Side-chain changes in a nanobody against a Bacteroidota thioredoxin family protein

The target, a thioredoxin family protein from Bacteroidota, had this sequence: MRYFIPLLLGVVLCMSAAWRTDFAQAKTDAAKQHKYIILKFSGSDWCIPCIRMKKKIFDQEVFQQYAKEKLILVNADFPRQKKNMPAEDVIKANDALAEQYNKSGHFPLTLLLDAEGKILKTWDGYKDMTPEEFVKEIKGVLHE

The starting nanobody was: EVQLVESGGGLVQAGGSLRLSCVASGITFKRVHMAWYRQPPGNERDWVATIMAGFIGYADSVKGRFTVSRDNAKNTLYLQMNSLEPEDTATYYCWDIIRKIWGQGTLVTVSS

Here is the predicted structure of the unmutated complex.
């Protein structure tokens, strides 16, 4: 007897909460899914504190698990190198977000917004904090 | 290594105009992420204007009166200040957002 049961090696793609660029659609999705928005302003190819905050908070499992359940993530990136520029419509959208939320050009700047884009909390710069502390601050603002 | 030098400050009567320059040396970048700040006597530094990519932002107190521009070939940032008021009296600084470097400042005094 020959068994032809193919061993399916299930590749589990670990889907982290994705950082998006379309803020208008992110607001629509946040309203439909009853989620809040994290909008961050980053300089991906020059801002050392932005890179550290991504590594120490946003990439960590504690934040990612919370984000999957409660948050829509939007990244407004302002690179300096021409090769790292996003499409022109994304550049214009990021400029509009900076006009509305980051006129002075602080980096990093992280905002907690409701689905209408109202600011609930601001983190200006990066302070040494754990992903658990960051999530706790969000929960405090949201009365969770 | 990288230095910012402001110039063009001075004494001007209310309603007058000044143009400030910020010359950057040691910069090799194609894009400029810079700002103007000011420090009134006895006060903290206040944000004035920011230039990034194609975006220019202004503080509400200066919008319509002040204009930021740049000359990339000269590595120079400008602040055109029109309709000056005594409240605009301050030391004006340029700020490199990427490198977090201040210039030494240039004093603007607006007399009534």
């Amino acid at each position: 007897m020959r068994y032809f049961i193919p061993l399916l090696l299930g590749v589990v793609l670990c889907m982290s909460a994705a950082w998006r660029t379309d803020f208008a659609q992110a607001k629509t999705d946040a309203a439909k899914q009853h989620k809040y928005i994290i909008l961050k302003f980053s300089g991906s190819d020059w801002c050392i504190p932005c890179i550290r905050m991504k590594k120490k908070i946003f990439d960590q499992e504690v934040f990612q698990q919370y984000a999957k359940e409660k948050l829509i993530l939007v990244n407004a990136d302002f690179p300096r190198q021409k090769k790292n520029m996003p499409a022109e419509d994304v550049i214009k959208a990021n400029d509009a977000l900076a006009e509305q939320y980051n006129k002075s050009g602080h980096f990093p700047l992280t905002l907690l917004l409701d689905a209408e884009g109202k600011i609930l909390k601001t983190w200006d710069g990066y302070k040494d904090m754990t992903p658990e502390e960051f999530v706790k601050e969000i929960k405090g603002v949201l009365h969770e | 290594e990288v230095q910012l030098v402001e110039s063009g400050g001075g004494l001007v009567q209310a309603g007058g105009s000044l143009r400030l320059s910020c010359v950057a040396s040691g910069i090799t970048f194609k894009r400029v992420h810079m700002a103007w700040y000011r420090q009134p006597p006895g006060n903290e530094r206040d944000w004035v204007a920011t230039i990034m990519a194609g975006f220019i932002g202004y503080a509400d107190s200066v919008k319509g009166r002040f204009t930021v521009s740049r000359d990339n070939a000269k590595n120079t940032l400008y602040l055109q200040m029109n309709s000056l008021e005594p409240e605009d009296t301050a030391t004006y600084y340029c700020w490199d957002i990427i490198r977090k470097i201040w210039g030494q400042g240039t004093l603007v005094t607006v007399s009534s």

The site lay mostly on target loops, around Trp46, Phe78 to Gln81 and Asn102 to Phe107, with helical residues including Asp95, Ala98 and Glu99 alongside. The binder met it with all three CDR loops and framework Trp47, which rested on target Lys103 and Ser104. Numbering is sequential along each chain, with no antibody scheme applied.

All structures and effects were computed, and none was measured by experiment. Each candidate was built from, and compared with, the best design up to that point, called the template.

Predicted binding after changing histidine 33 to proline in CDR1 was far worse than that of the template. His33 had packed against target Trp46, and the variant could not be placed reliably. Proline removes the imidazole and constrains the backbone, and either could have unsettled the interface.

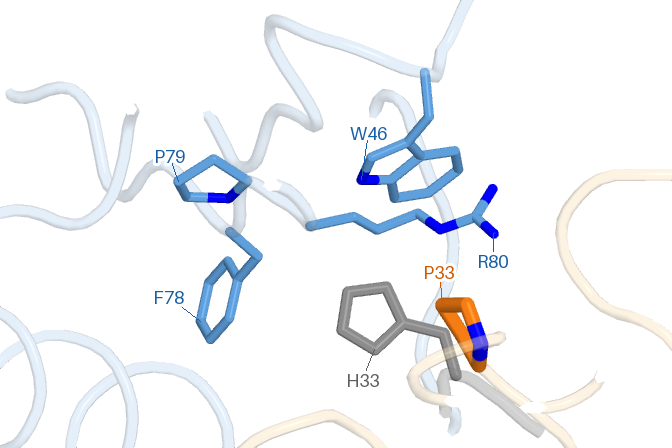
Histidine 33 to proline near target Trp46, Phe78, Pro79 and Arg80, with the old side chain gray, the new one orange and the target blue. In every panel, a dashed line is a polar contact in that particular model; the text counts only contacts that most of the models share.

Relative to the template, changing isoleucine 97 to threonine and isoleucine 98 to glycine in CDR3 made the predicted interaction much weaker. Both isoleucines had touched target Trp46, with Ile97 also on Phe107 and Ile98 on Arg80. No dependable complex emerged, perhaps because too much nonpolar surface was removed at once.

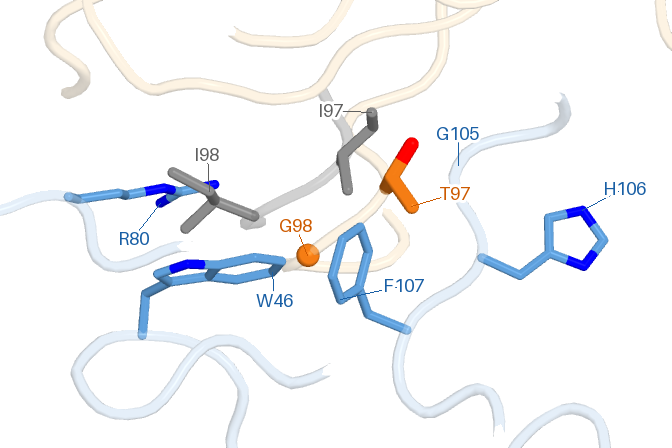
Isoleucine 97 to threonine and isoleucine 98 to glycine near target Trp46, Arg80 and Phe107.

With glycine 57 to glutamate in CDR2 and isoleucine 98 to glutamate, modelled recognition of the target was far poorer. Gly57 had only grazed target Lys103, while Ile98 lay on Trp46 and Arg80. Acids might seem to suit those basic neighbors, but charges are costly to bury, and the binding position became uncertain.

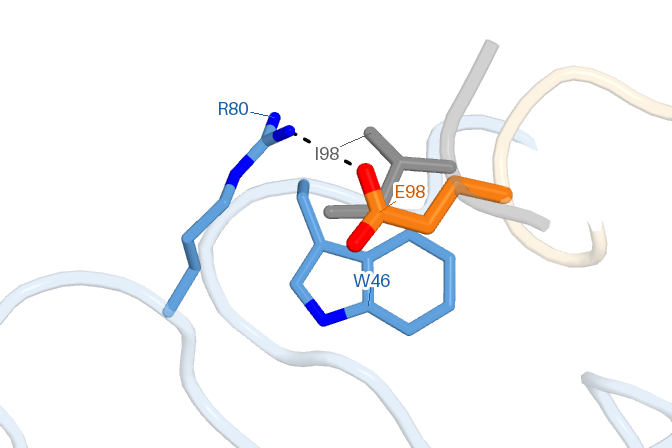
Isoleucine 98 to glutamate near target Trp46 and Arg80.

The valine 32 to alanine variant and the template were predicted to bind about equally. Neither side chain at this CDR1 position made a lasting target contact, although binder Met52 newly reached target Phe78. The change was not kept.

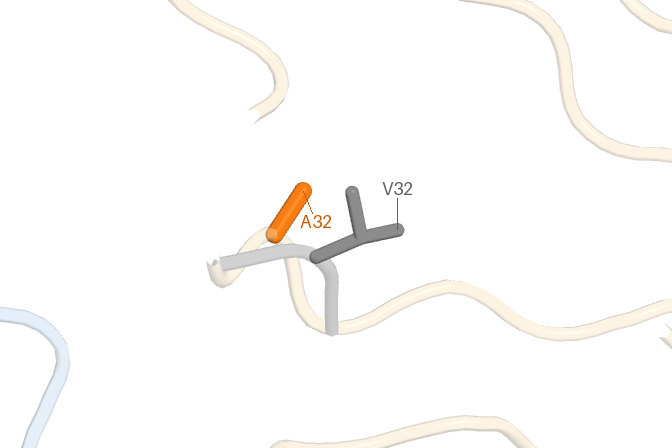
Valine 32 to alanine, with no target residue near enough to draw.

Computed binding after phenylalanine 55 to histidine in CDR2 was far worse. Phe55 had lain against target Asp95, Ala98, Glu99 and Lys103, and the variant found no clear placement. A polar ring may have been a poor match for Ala98 and the aliphatic parts of its neighbors.

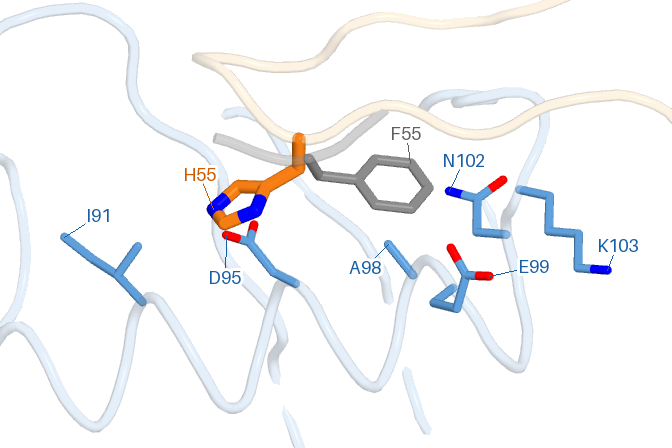
Phenylalanine 55 to histidine, overlaid on the earlier pose, near target Asp95, Ala98, Glu99 and Lys103.

Changing threonine 50 to isoleucine in CDR2 weakened the predicted interaction greatly. Thr50 had packed on target Ser104 and hydrogen bonded to its backbone. Isoleucine is bulkier and has no hydroxyl for that bond, which plausibly explains why no reliable complex formed.

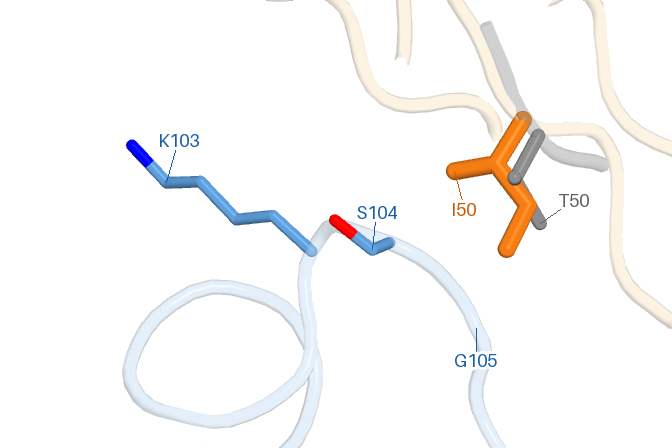
Threonine 50 to isoleucine near target Lys103, Ser104 and Gly105.

In the candidate with methionine 52 to isoleucine and phenylalanine 55 to lysine, both in CDR2, predicted recognition was far poorer. Met52 had fitted against target Gly105 and Phe107, and Phe55 against the Asp95 helix. The variant's position was unresolved, and either branching at 52 or charge at 55 could have been responsible.

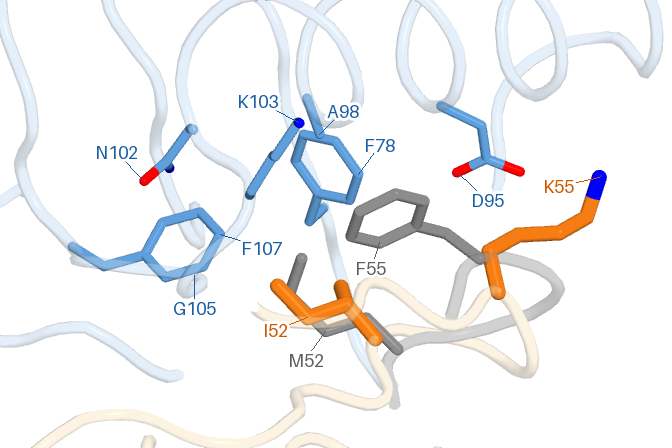
Methionine 52 to isoleucine and phenylalanine 55 to lysine, overlaid on the earlier pose, near target Asp95, Ala98, Gly105 and Phe107.

The arginine 31 to leucine variant, in CDR1, was predicted to bind far more tightly than the template. Arg31 had touched target Met85, whereas Leu31 held no steady contact. The gains came next door: binder Val32 packed on target Arg80, and His33 hydrogen bonded to the backbone of Phe78 and Pro79. Removing a long, positive side chain near target Arg80 and Lys82 may have let the loop settle closer. This became the template.

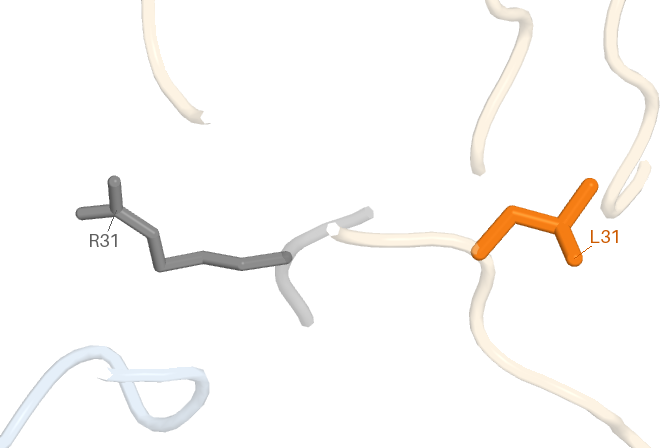
Arginine 31 to leucine, with the old binder overlaid on the new pose and no target residue near enough to draw.

Predicted binding after lysine 30 to aspartate in CDR1, glycine 57 to asparagine and isoleucine 98 to serine was worse. Asp30 gained a salt bridge to target Arg80, and Asn57 a hydrogen bond to the Lys103 backbone. Ser98 kept the isoleucine's packing and hydrogen bonded to Arg80. However, Val32 left Arg80 and His33 lost its bonds to the target backbone, which may have mattered more.

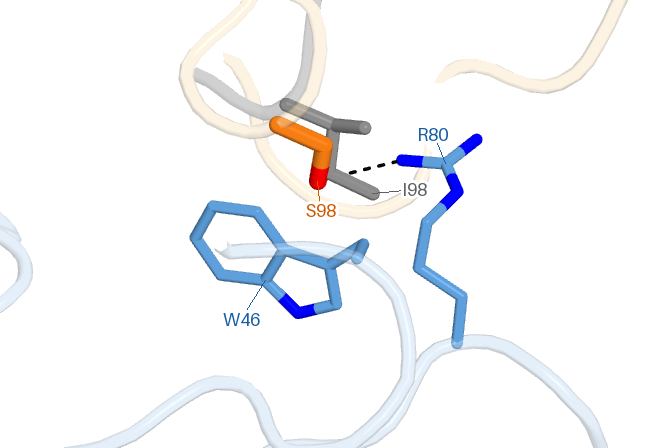
Isoleucine 98 to serine near target Trp46 and Arg80.

Relative to the template, alanine 53 to glycine in CDR2 with isoleucine 98 to serine made the predicted interaction stronger. Position 53 had no consistent contact before or after, and Ser98 stayed on target Trp46 while giving up the packing on Arg80. The contacts did not explain the gain. Both changes were carried forward.

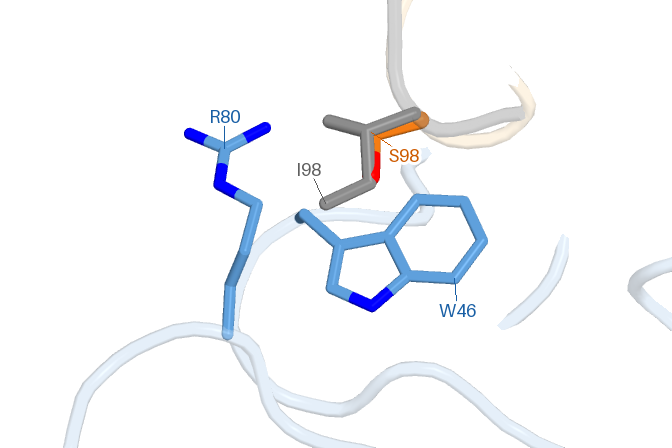
Isoleucine 98 to serine beside target Trp46 and Arg80.

With threonine 28 to aspartate in CDR1, valine 32 to alanine and phenylalanine 55 to alanine, modelled recognition improved. Position 28 stayed clear of the target, Ala32 let go of Arg80, and Ala55 kept only Asp95 of the ring's partners. Binder Ile97 left Trp46, and binder Asp60 lost a salt bridge to Lys103. In exchange, Leu31 now packed on target Arg80, Gln81 and Lys82, suggesting that smaller side chains allowed the binder to reseat. No single change could be credited, and all three entered the template.

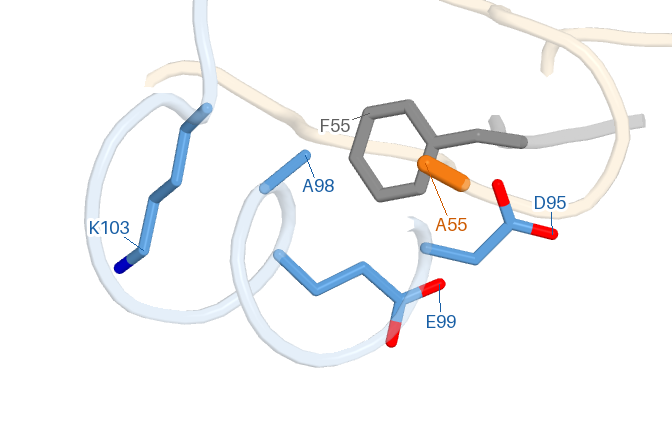
Phenylalanine 55 to alanine near target Asp95, Ala98, Glu99 and Lys103.

The candidate with glycine 53 to arginine and alanine 55 to arginine was predicted to bind far more weakly. The small residues had touched only target Asp95, whereas Arg53 formed a salt bridge with it and Arg55 another with Glu99. Yet binder Gly54 lost its backbone hydrogen bond to Asp95, and His33 lost its packing on Phe78 and its bond to Pro79. The added bulk probably displaced these close contacts.

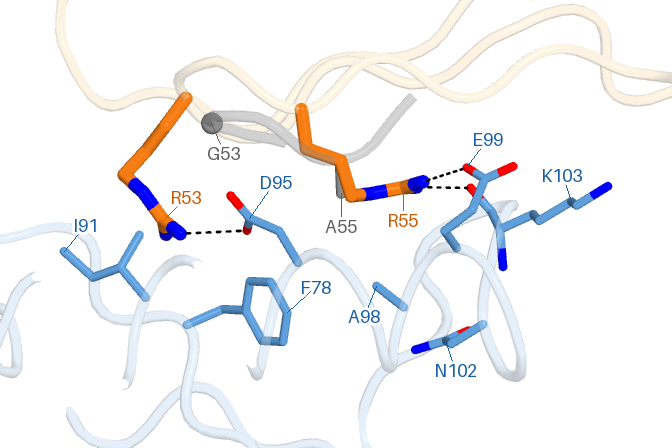
Glycine 53 to arginine and alanine 55 to arginine near target Asp95, Ala98, Glu99 and Lys103.

Computed binding after leucine 31 to methionine, glycine 54 to leucine in CDR2 and serine 98 to threonine was far worse. Met31 traded the target's Arg80 to Lys82 stretch for Met85. Leu54 kept the backbone bond to Asp95 and added packing, but Thr98 lacked the hydrogen bond that Ser98 by then made to Arg80. Binder His33 also lost Trp46 and its bond to Phe78, again suggesting a disturbed fit.

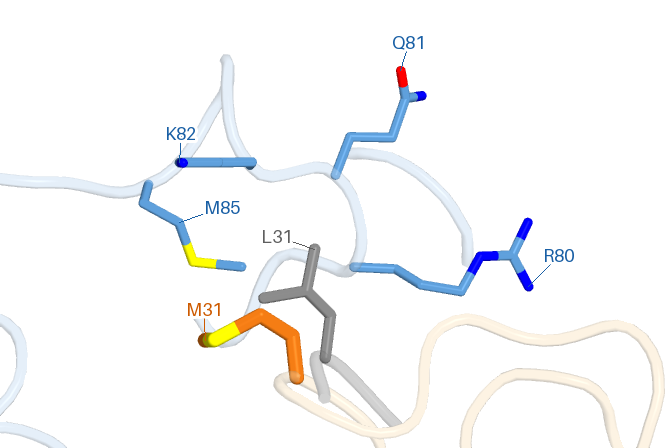
Leucine 31 to methionine near target Arg80, Gln81, Lys82 and Met85.

Changing serine 98 to methionine and arginine 99 to asparagine in CDR3 made the predicted interaction weaker. Met98 packed on target Trp46 and Arg80 without the serine's hydrogen bond. Asn99 removed a like-charge pairing with Arg80 but also most of the packing there. Binder Leu31 slipped off Gln81 and Lys82, and His33 off Trp46, so any electrostatic relief was apparently outweighed.

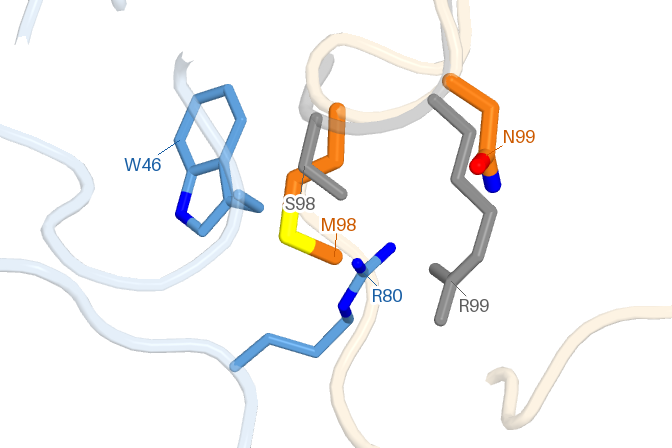
Serine 98 to methionine and arginine 99 to asparagine near target Trp46 and Arg80.

With leucine 31 to alanine, methionine 52 to tryptophan and glycine 54 to arginine, predicted recognition was far poorer. The original residues had engaged target Arg80 to Lys82, the Phe78, Gly105 and Phe107 patch, and Asp95, respectively. No trustworthy complex resulted, possibly through lost packing in CDR1 or crowding in CDR2.

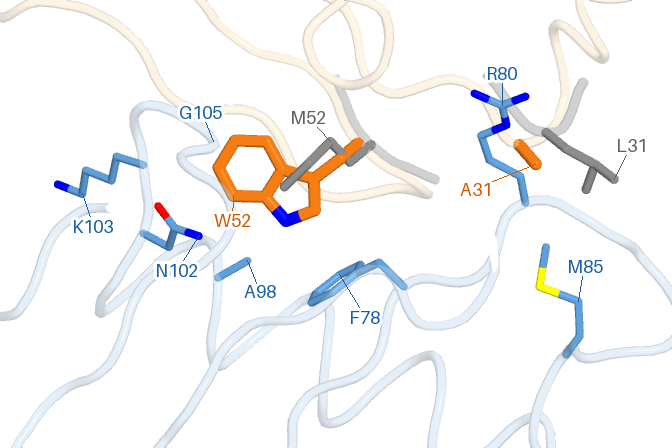
Methionine 52 to tryptophan and leucine 31 to alanine near target Phe78, Arg80, Met85 and Gly105.

The variant with leucine 31 to tryptophan, threonine 50 to asparagine and serine 98 to leucine was predicted to bind far more weakly. It altered the packing on target Arg80 to Lys82 and removed the hydroxyls at residues that had bonded to Ser104 and Arg80. It could not be positioned with confidence, and the three effects could not be separated.

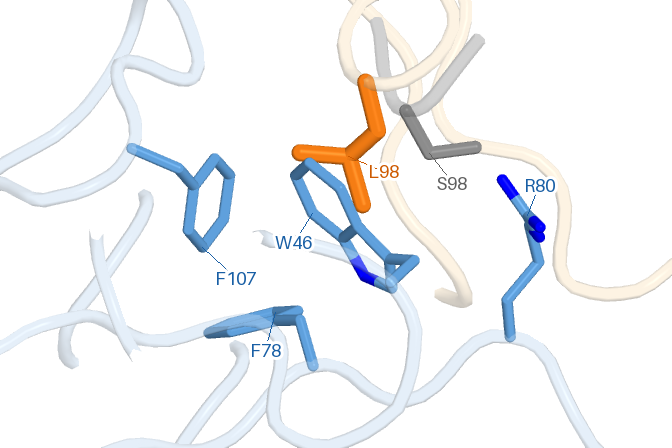
Serine 98 to leucine, overlaid on the earlier pose, near target Trp46, Phe78, Arg80 and Phe107.

The best design overall carried Asp28, Leu31, Ala32, Gly53, Ala55 and Ser98, and was predicted to bind far better than the start, with a confidently modelled interface. Its sequence was: EVQLVESGGGLVQAGGSLRLSCVASGIDFKLAHMAWYRQPPGNERDWVATIMGGAIGYADSVKGRFTVSRDNAKNTLYLQMNSLEPEDTATYYCWDISRKIWGQGTLVTVSS

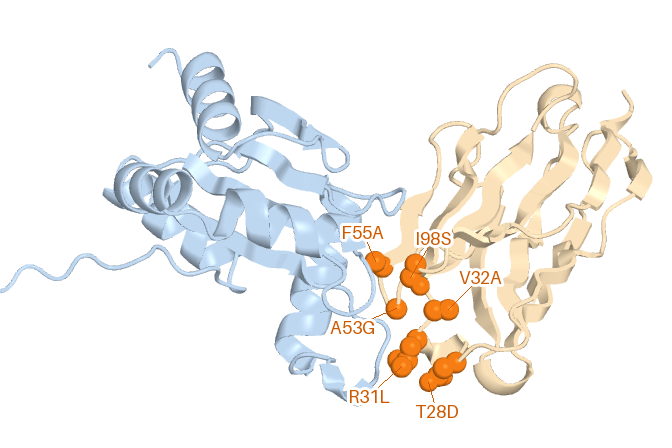
The final complex, with the target pale blue, the binder pale orange and side chains that differ from the start as orange spheres.

The predictions favored a binder whose His33 lay on target Trp46 and hydrogen bonded to the Phe78 and Pro79 backbone, with a medium-sized, nonpolar Leu31 along Arg80 to Lys82. On the target's Lys103 to Phe107 loop, they favored binder Trp47 for packing, the small hydroxyl side chain of Thr50 at Ser104, and nonpolar Met52 and Ile97 against Phe107. Small residues at binder 53 to 55 suited the helix, where the backbone of Gly54 and Ile56 bonded to target Asp95 and Glu99. Binder Ser98 fitted by Trp46 and Arg80, though that preference came only from combined changes.

They disfavored proline at 33, arginine at 31, isoleucine at 50, histidine at 55, and combinations that put bulky or positive side chains at 53 to 55. Above all, they disfavored designs that gained salt bridges while losing His33's hold on the target backbone.